The target is a bacterial DUF86 domain-containing protein, or possibly one domain of it, with this sequence: MTQLTQQKIFEKLESLREYVSYLRTLRSEAGSEKQFLADFHVFGNTERYLQLSVQSIIDIAHLVIIDQGLKRPDDNYEAVSLLHNQGIVSESLANKLTKMVGLRNILVHEYGKIDRKKVYEILTNQLGDLEEFQKQILKYLKGPHGREES

The starting design is an 88-residue minibinder: GPEEEEEARQILQRQARIMGRILADVKDDEDGDELRKFFFQSIVDTMRERGVSKEKMIEQLRELLEEPGLEPDVREFVEEFIEWLKNQ

Structure prediction before any mutation:
């Protein structure tokens, strides 16, 4: 992996970390599902930072795909699938990220169809998956191929 | 020249901030110490490609430590990085 590509991945990881920290604050403010659904400041910001978090993951996937010389994916689902196929993320994490890509697509293209109960579920139970992505990417960057090989 | 030297300083300090932040999240992991040392060397490799000496890197990292309001995780990372550099 080139030093320039690695730097770009770190910038995206820093952004993801920042968005996840905001999501943790929003989780502490959300209260019950009923309270969350009634508070447009909390669910609006949650949707915003979930969208941005998933976009950062998608951007990292594309950077890795380009660095590996892989075929350009047809969509963002394929981009996440390729990370798993290359052994960069686990199957369990890839499955969870695929669902999050689906949510991000609704947030961007079909906002009126948002299932806010699902947004609440991700906020309260699934921020750890975003953190696990950071960990698996860092381990990939350090792994046997993290150094330049002759 | 002076523009290239300032650019290298900005890259070093930016990389140290980014690494200090993201590596703090995994410092309790089994691989945490190995990850930190790997990325210390990654930063050094980048700076040496730009002609920055070990002594200059230490100087520029000390300048970063003097910034008011520096995040504790970044301060810890930079202090460890300076100590690691001195032993290389």
């Amino acid at each position: 992996m080139t030093q320039l590509t690695q730097q770009k991945i770190f910038e995206k990881l820093e952004s993801l970390r920042e968005y996840v920290s905001y999501l943790r604050t929003l989780r502490s403010e959300a209260g019950s599902e009923k309270q969350f659904l009634a508070d447009f400041h909390v669910f609006g910001n949650t949707e915003r930072y979930l969208q941005l978090s998933v976009q950062s993951i998608i951007d990292i996937a594309h950077l890795v795909i380009i660095d590996q010389g892989l075929k350009r994916p047809d969509d963002n689902y394929e981009a996440v699938s390729l990370l798993h196929n290359q052994g960069i993320v686990s199957e369990s994490l890839a499955n969870k990220l695929t669902k999050m890509v689906g949510l991000r697509n609704i947030l961007v293209h079909e906002y009126g169809k948002i299932d806010r109960k699902k947004v609440y579920e991700i906020l309260t139970n699934q921020l750890g998956d975003l953190e696990e992505f950071q960990k698996q990417i860092l381990k990939y960057l350090k792994g046997p191929h993290g150094r330049e090989e002759s | 020249g002076p523009e290239e030297e300032e650019e290298a300083r900005q890259i070093l300090q930016r990389q140290a901030r980014i690494m200090g932040r993201i590596l703090a999240d995994v410092k309790d992991d089994e691989d945490g110490d190995e990850l930190r040392k790997f990325f210390f060397q990654s930063i050094v490799d980048t700076m040496r490609e730009r002609g920055v000496s070990k002594e200059k890197m230490i100087e520029q990292l000390r300048e970063l430590l003097e910034e008011p309001g520096l995040e504790p995780d970044v301060r810890e990372f930079v202090e460890e990085f300076i100590e690691w550099l001195k032993n290389q």

The site is mostly helical and joins two stretches of the target, Q3 to R17 and Q134 to E148. Its hydrophobic residues, F10, L13, L138 and L141, lie among glutamines and charged side chains. All structures and binding outcomes here are computational estimates, and none has been measured. Each candidate is compared with the baseline, the best design so far, and every mutation is in the binder.

The first candidate is I18H/F39L. I18, in helix 1, rests against target F10 and E14, while F39, in helix 2, meets target F10, L138 and L141. Our calculations indicate that the pair strongly disfavors complex formation. H18 keeps only target E14, and L39 only target F10. Reduced hydrophobic contact is a plausible cause, though the two effects cannot be separated.

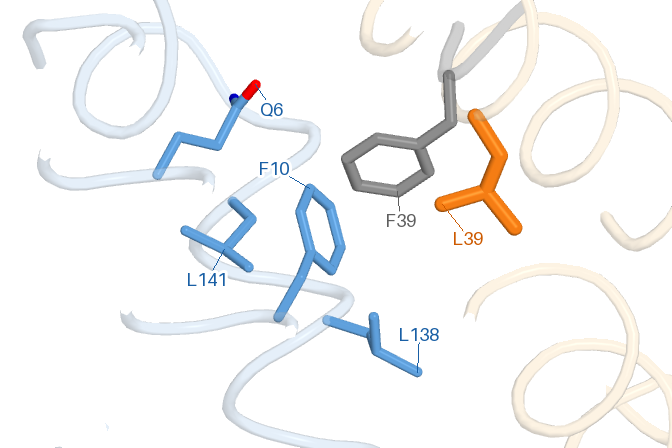
F39L, with the old side chain in gray, the new one in orange, and target Q6, F10, L138 and L141 in blue. The close-ups each come from a single predicted structure, whose polar contacts are dashed; the text goes by what most predictions agree on, which may be fewer bonds.

I22L alters a helix 1 residue that touches target F10, L13, E14 and L138. The variant is predicted to bind about as tightly as the baseline and is not kept. Leucine lies against target L13 and R17, so a similarly sized hydrophobe can apparently shift its contacts at little cost.

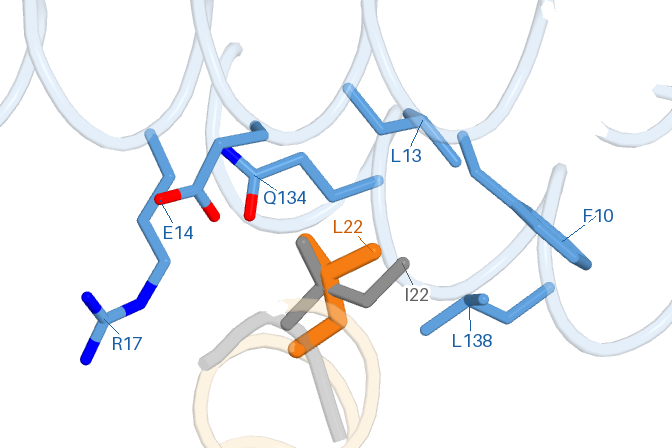
I22L near target F10, L13, E14, R17 and L138.

R21H/D25Y replaces two charges on helix 1. R21 forms a salt bridge with target E14 and a backbone hydrogen bond to target R17, which also pairs with binder D25. The predicted change in binding is a decrease. H21 hydrogen-bonds to target E14, and Y25 reaches target R17, E131 and Q134, but these contacts probably do not repay the loss of both salt bridges.

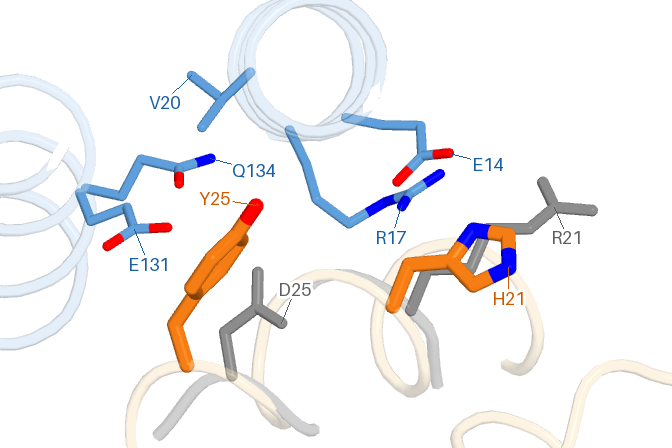
R21H/D25Y beside target E14, R17, E131 and Q134.

I43V shortens a helix 2 residue that has no lasting contact with the target. The calculations indicate that it favors complex formation, and it becomes the baseline. V43 also stays off the target, but binder F39 now touches target Q6. A small adjustment of the binder's own packing may be responsible, although the contacts do not establish this.

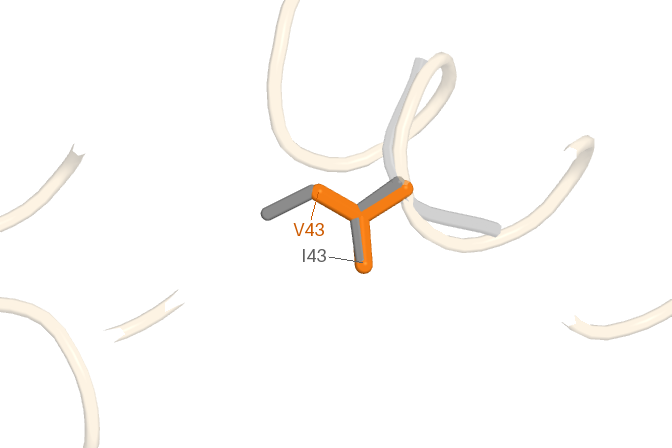
I43V, with no target residue close enough to draw.

In R21E/L35E, one mutation replaces the arginine paired with target E14, and the other a helix 2 leucine lying against target L138 and K142. The variant is predicted to bind far less tightly than the baseline, and it cannot be placed reliably on the target. E21 might repel target E14, while E35 would bring a charge beside hydrophobic target L138. Either or both could be responsible.

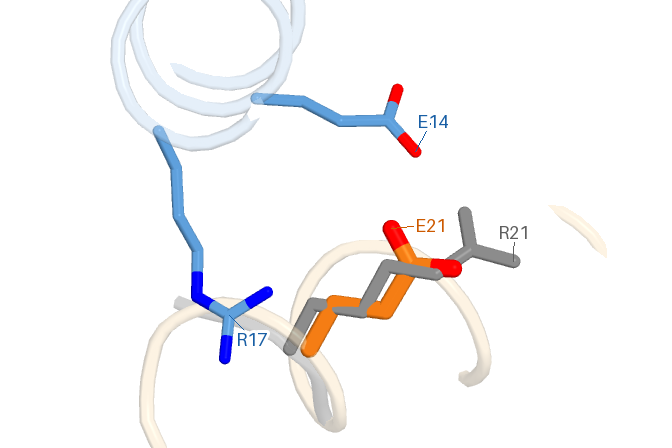
R21E laid onto the earlier design's pose, beside target E14 and R17.

L35I changes only that leucine, the neighbor of target L138 and K142. Predicted binding decreases. I35 keeps target K142 but loses target L138, and binder R21 no longer rests on target R17. Isoleucine branches closer to the backbone, which may limit its reach in this setting.

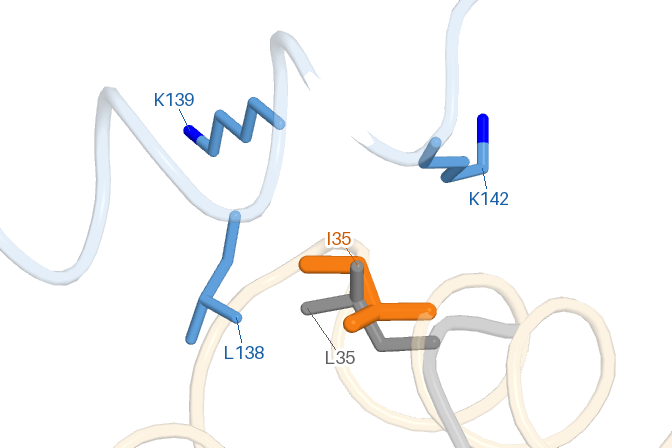
L35I near target L138, K139 and K142.

D29E lengthens a loop residue that only grazes target K135. Our calculations indicate that it is roughly neutral toward complex formation, so the baseline stands. E29 makes a salt bridge with that lysine, while binder E34 loses its packing against target K142. An exposed ion pair competes with water, which may explain why this one adds little.

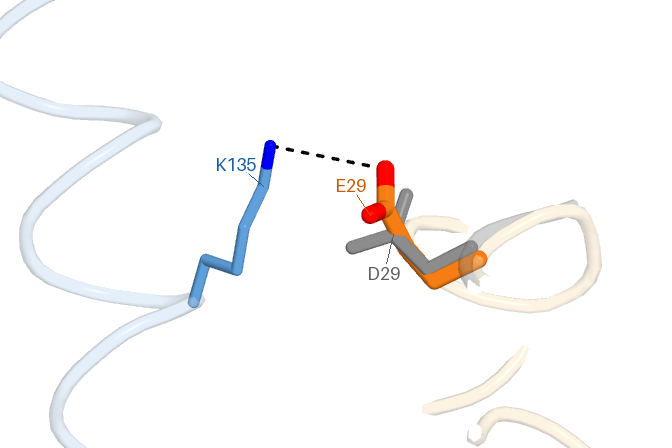
D29E beside target K135.

D29E/F39M combines the same loop mutation with a replacement for F39, which at this stage contacts target Q6, F10, L138 and L141. The complex is predicted to be tighter, and the baseline becomes D29E/F39M/I43V. E29 again pairs with target K135, while M39 only brushes target F10 and L138. Elsewhere, binder F38 gains target F10, binder I18 gains target E11, and binder D31 forms a salt bridge with target K142, although some contacts with target Q134 and L138 disappear. Since D29E alone is neutral, the gain points to F39M, by itself or together with E29. Flexible methionine may let its neighbors settle more favorably.

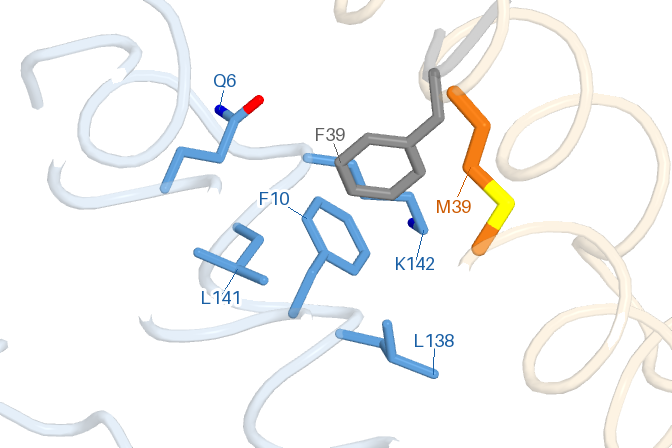
F39M near target Q6, F10, L138, L141 and K142.

F38W enlarges a helix 2 ring that sits among target F10, L141, K142 and R147. The expected effect on binding is a decrease. W38 picks up target Q6 and gives up target R147, suggesting that the larger ring fits this space less well.

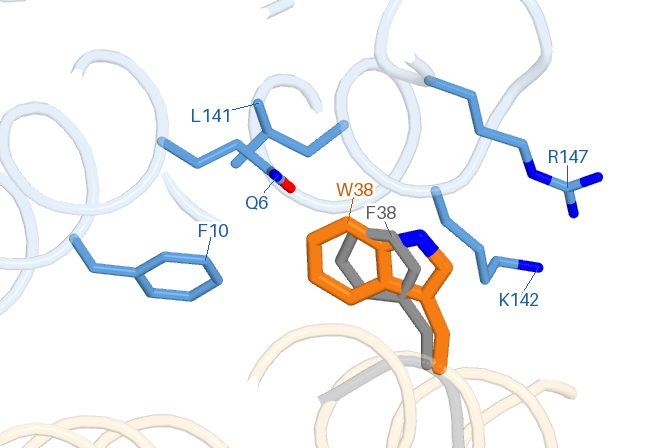
F38W among target Q6, F10, L141, K142 and R147.

E3A removes a charge early in helix 1, at a position with no persistent target contact. The calculations show essentially no effect on complex formation, and it is not carried forward. A3 likewise stays off the interface, and a new contact between binder D45 and target Q3 seems to matter little.

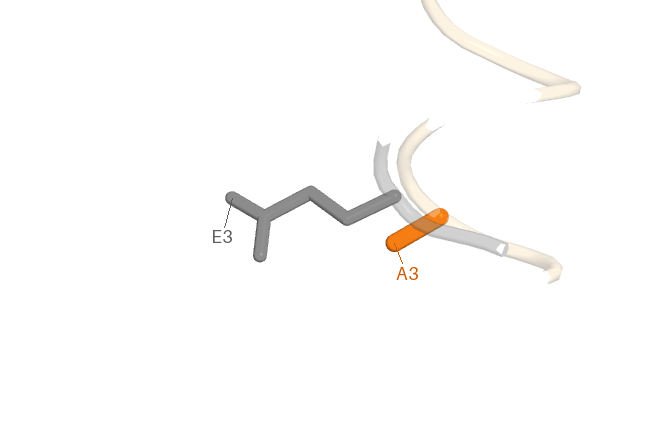
E3A, with no target residue near enough to show.

L35I/T46N changes the leucine against target L138 and K142, along with a helix 2 threonine that hydrogen-bonds to target Q3. The variant is modelled to bind about as tightly as the baseline, which is retained. I35 again loses target L138, and N46 touches target Q3 without the hydrogen bond. The contacts do not explain why the earlier cost of L35I is absent; either T46N or the changed baseline could offset it.

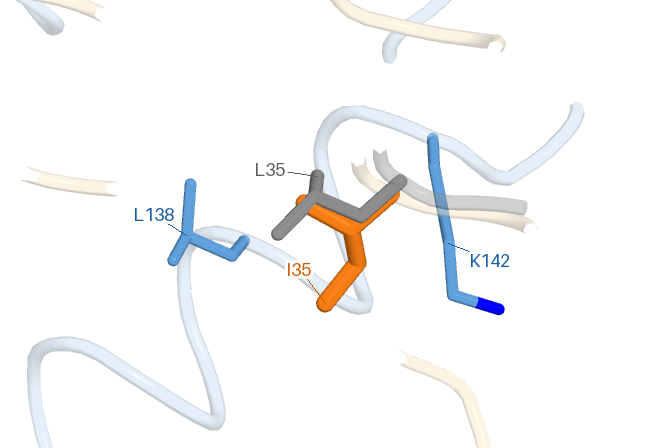
L35I beside target L138 and K142.

G1S adds a side chain at the binder's N-terminus, where glycine makes no regular contact with the target. Predicted binding is essentially unchanged, and the mutation is left behind. Serine finds no partner on the target either, which probably accounts for the result.

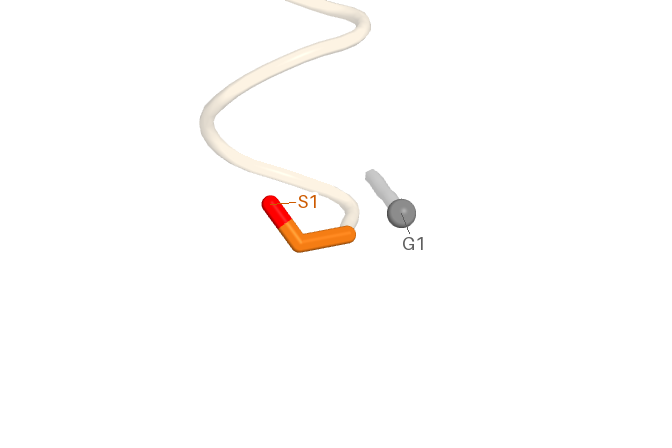
G1S, with no target residue within drawing range.

M19W replaces a helix 1 methionine that leans on target F10. Our calculations indicate that it strongly disfavors complex formation. No dependable arrangement of the complex emerges, so the reason is uncertain, but a rigid indole may be too bulky for the space that methionine occupies.

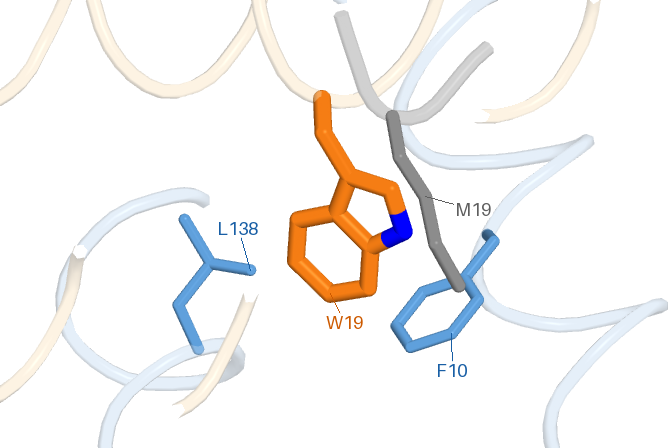
M19W near target F10 and L138.

F38W/E49G revisits the ring among target F10, L141, K142 and R147, and removes a helix 2 glutamate that touches target Q3 and lies near the like charge of target E148. The complex is predicted to be much less tight than the baseline. W38 makes the same contacts as before, G49 leaves the interface, and binder L35 loses target L138. The drop exceeds that of F38W alone, so E49G appears to add a cost, perhaps because glycine's tendency to destabilize helices outweighs any relief from repulsion.

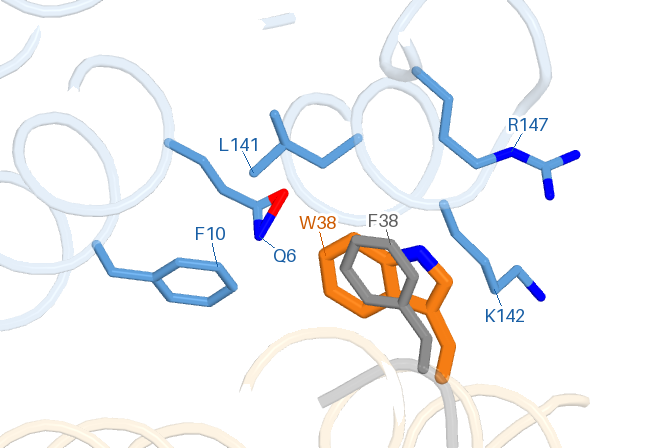
F38W with target Q6, F10, L141, K142 and R147.

I22L returns on the present baseline, where I22 still meets target F10, L13, E14 and L138. The computed change in binding is negligible, and isoleucine stays. L22 contacts target F10, L13 and R17, while binder R14 gains packing against target E11. The position again seems to accept either isomer.

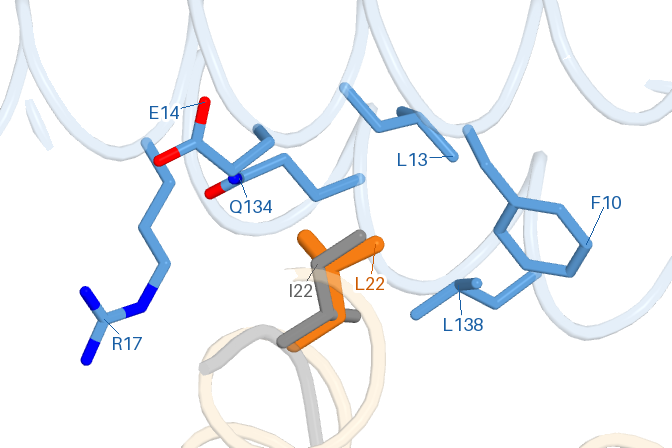
I22L among target F10, L13, E14, R17 and L138.

I18A/F38Y alters two neighbors of target F10. I18 also touches target E11 and E14, and F38 also touches target L141, K142 and R147. The calculations indicate that the pair greatly disfavors complex formation. A18 retains only target E14, whereas Y38 keeps the ring's contacts and adds hydrogen bonds to target Q6 and the backbone of target L141 and G146. As with histidine, position 18 has lost target F10, making it a suspect. However, neither mutation is tested alone, and burying the tyrosine hydroxyl could also be costly.

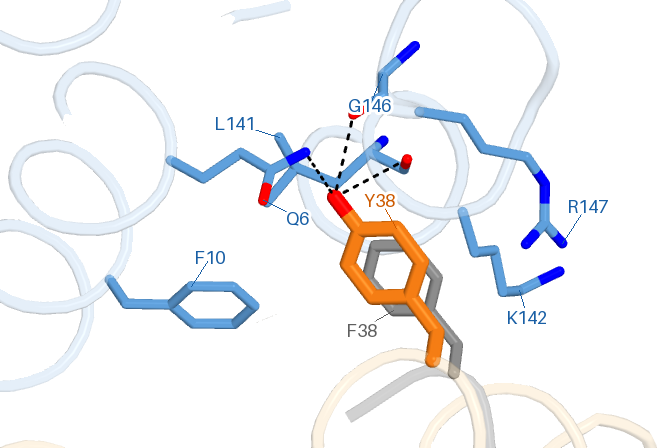
F38Y near target Q6, F10, L141, K142, G146 and R147.

F38Q/S42L replaces the same ring, along with a helix 2 serine that hydrogen-bonds to target Q6. The variant is expected to bind far less tightly than the baseline, and its position on the target is too uncertain to assign contacts. Glutamine lacks the aromatic surface and leucine lacks the hydroxyl, so both may contribute.

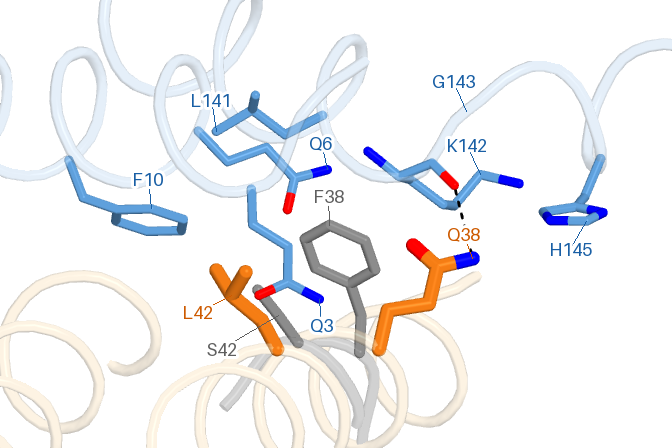
F38Q/S42L near target Q3, Q6, F10, L141 and K142.

The best design overall is D29E/F39M/I43V, which has a confidently modelled interface and is predicted to bind far better than the start. Its sequence is: GPEEEEEARQILQRQARIMGRILADVKDEEDGDELRKFMFQSVVDTMRERGVSKEKMIEQLRELLEEPGLEPDVREFVEEFIEWLKNQ

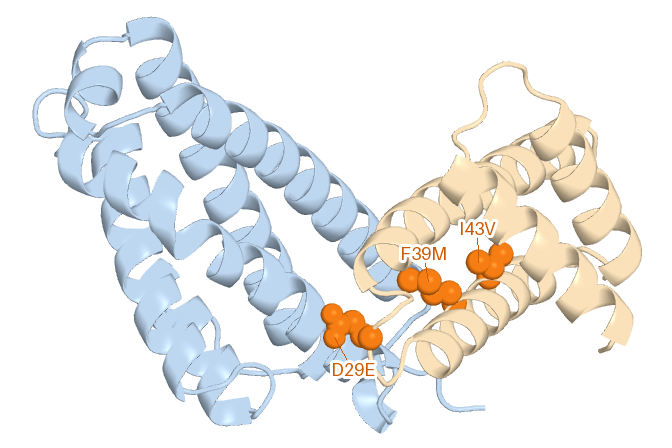
The whole final complex, with the target in pale blue, the binder in pale orange, and the D29E/F39M/I43V side chains as orange spheres.

Against this target, the predictions favor a hydrophobic center on helices 1 and 2. Binder I18, M19, I22 and F38 surround target F10, while binder V26 and L35 cover target L138. Position 22 accepts isoleucine or leucine, leucine is the safer choice at 35, and phenylalanine fares best of the residues tried at 38. The favored background has methionine at 39 and valine at 43, although neither makes much direct contact, so a position can matter without carrying the interface itself.

Around that center, the predictions favor keeping complementary charges: binder R14 and R21 opposite target E11 and E14, binder D25 opposite target R17, and binder E29, D31 and E34 facing target K135 and K142. Small polar binder residues S42 and T46 supply hydrogen bonds to target Q6 and Q3, though most of these pairings are not tested individually. The predictions argue against tryptophan at 19 or 38 and, on the evidence of paired mutations, against small or polar residues at 18, giving up the charges at 21 and 25, a charge at 35, and glycine at 49.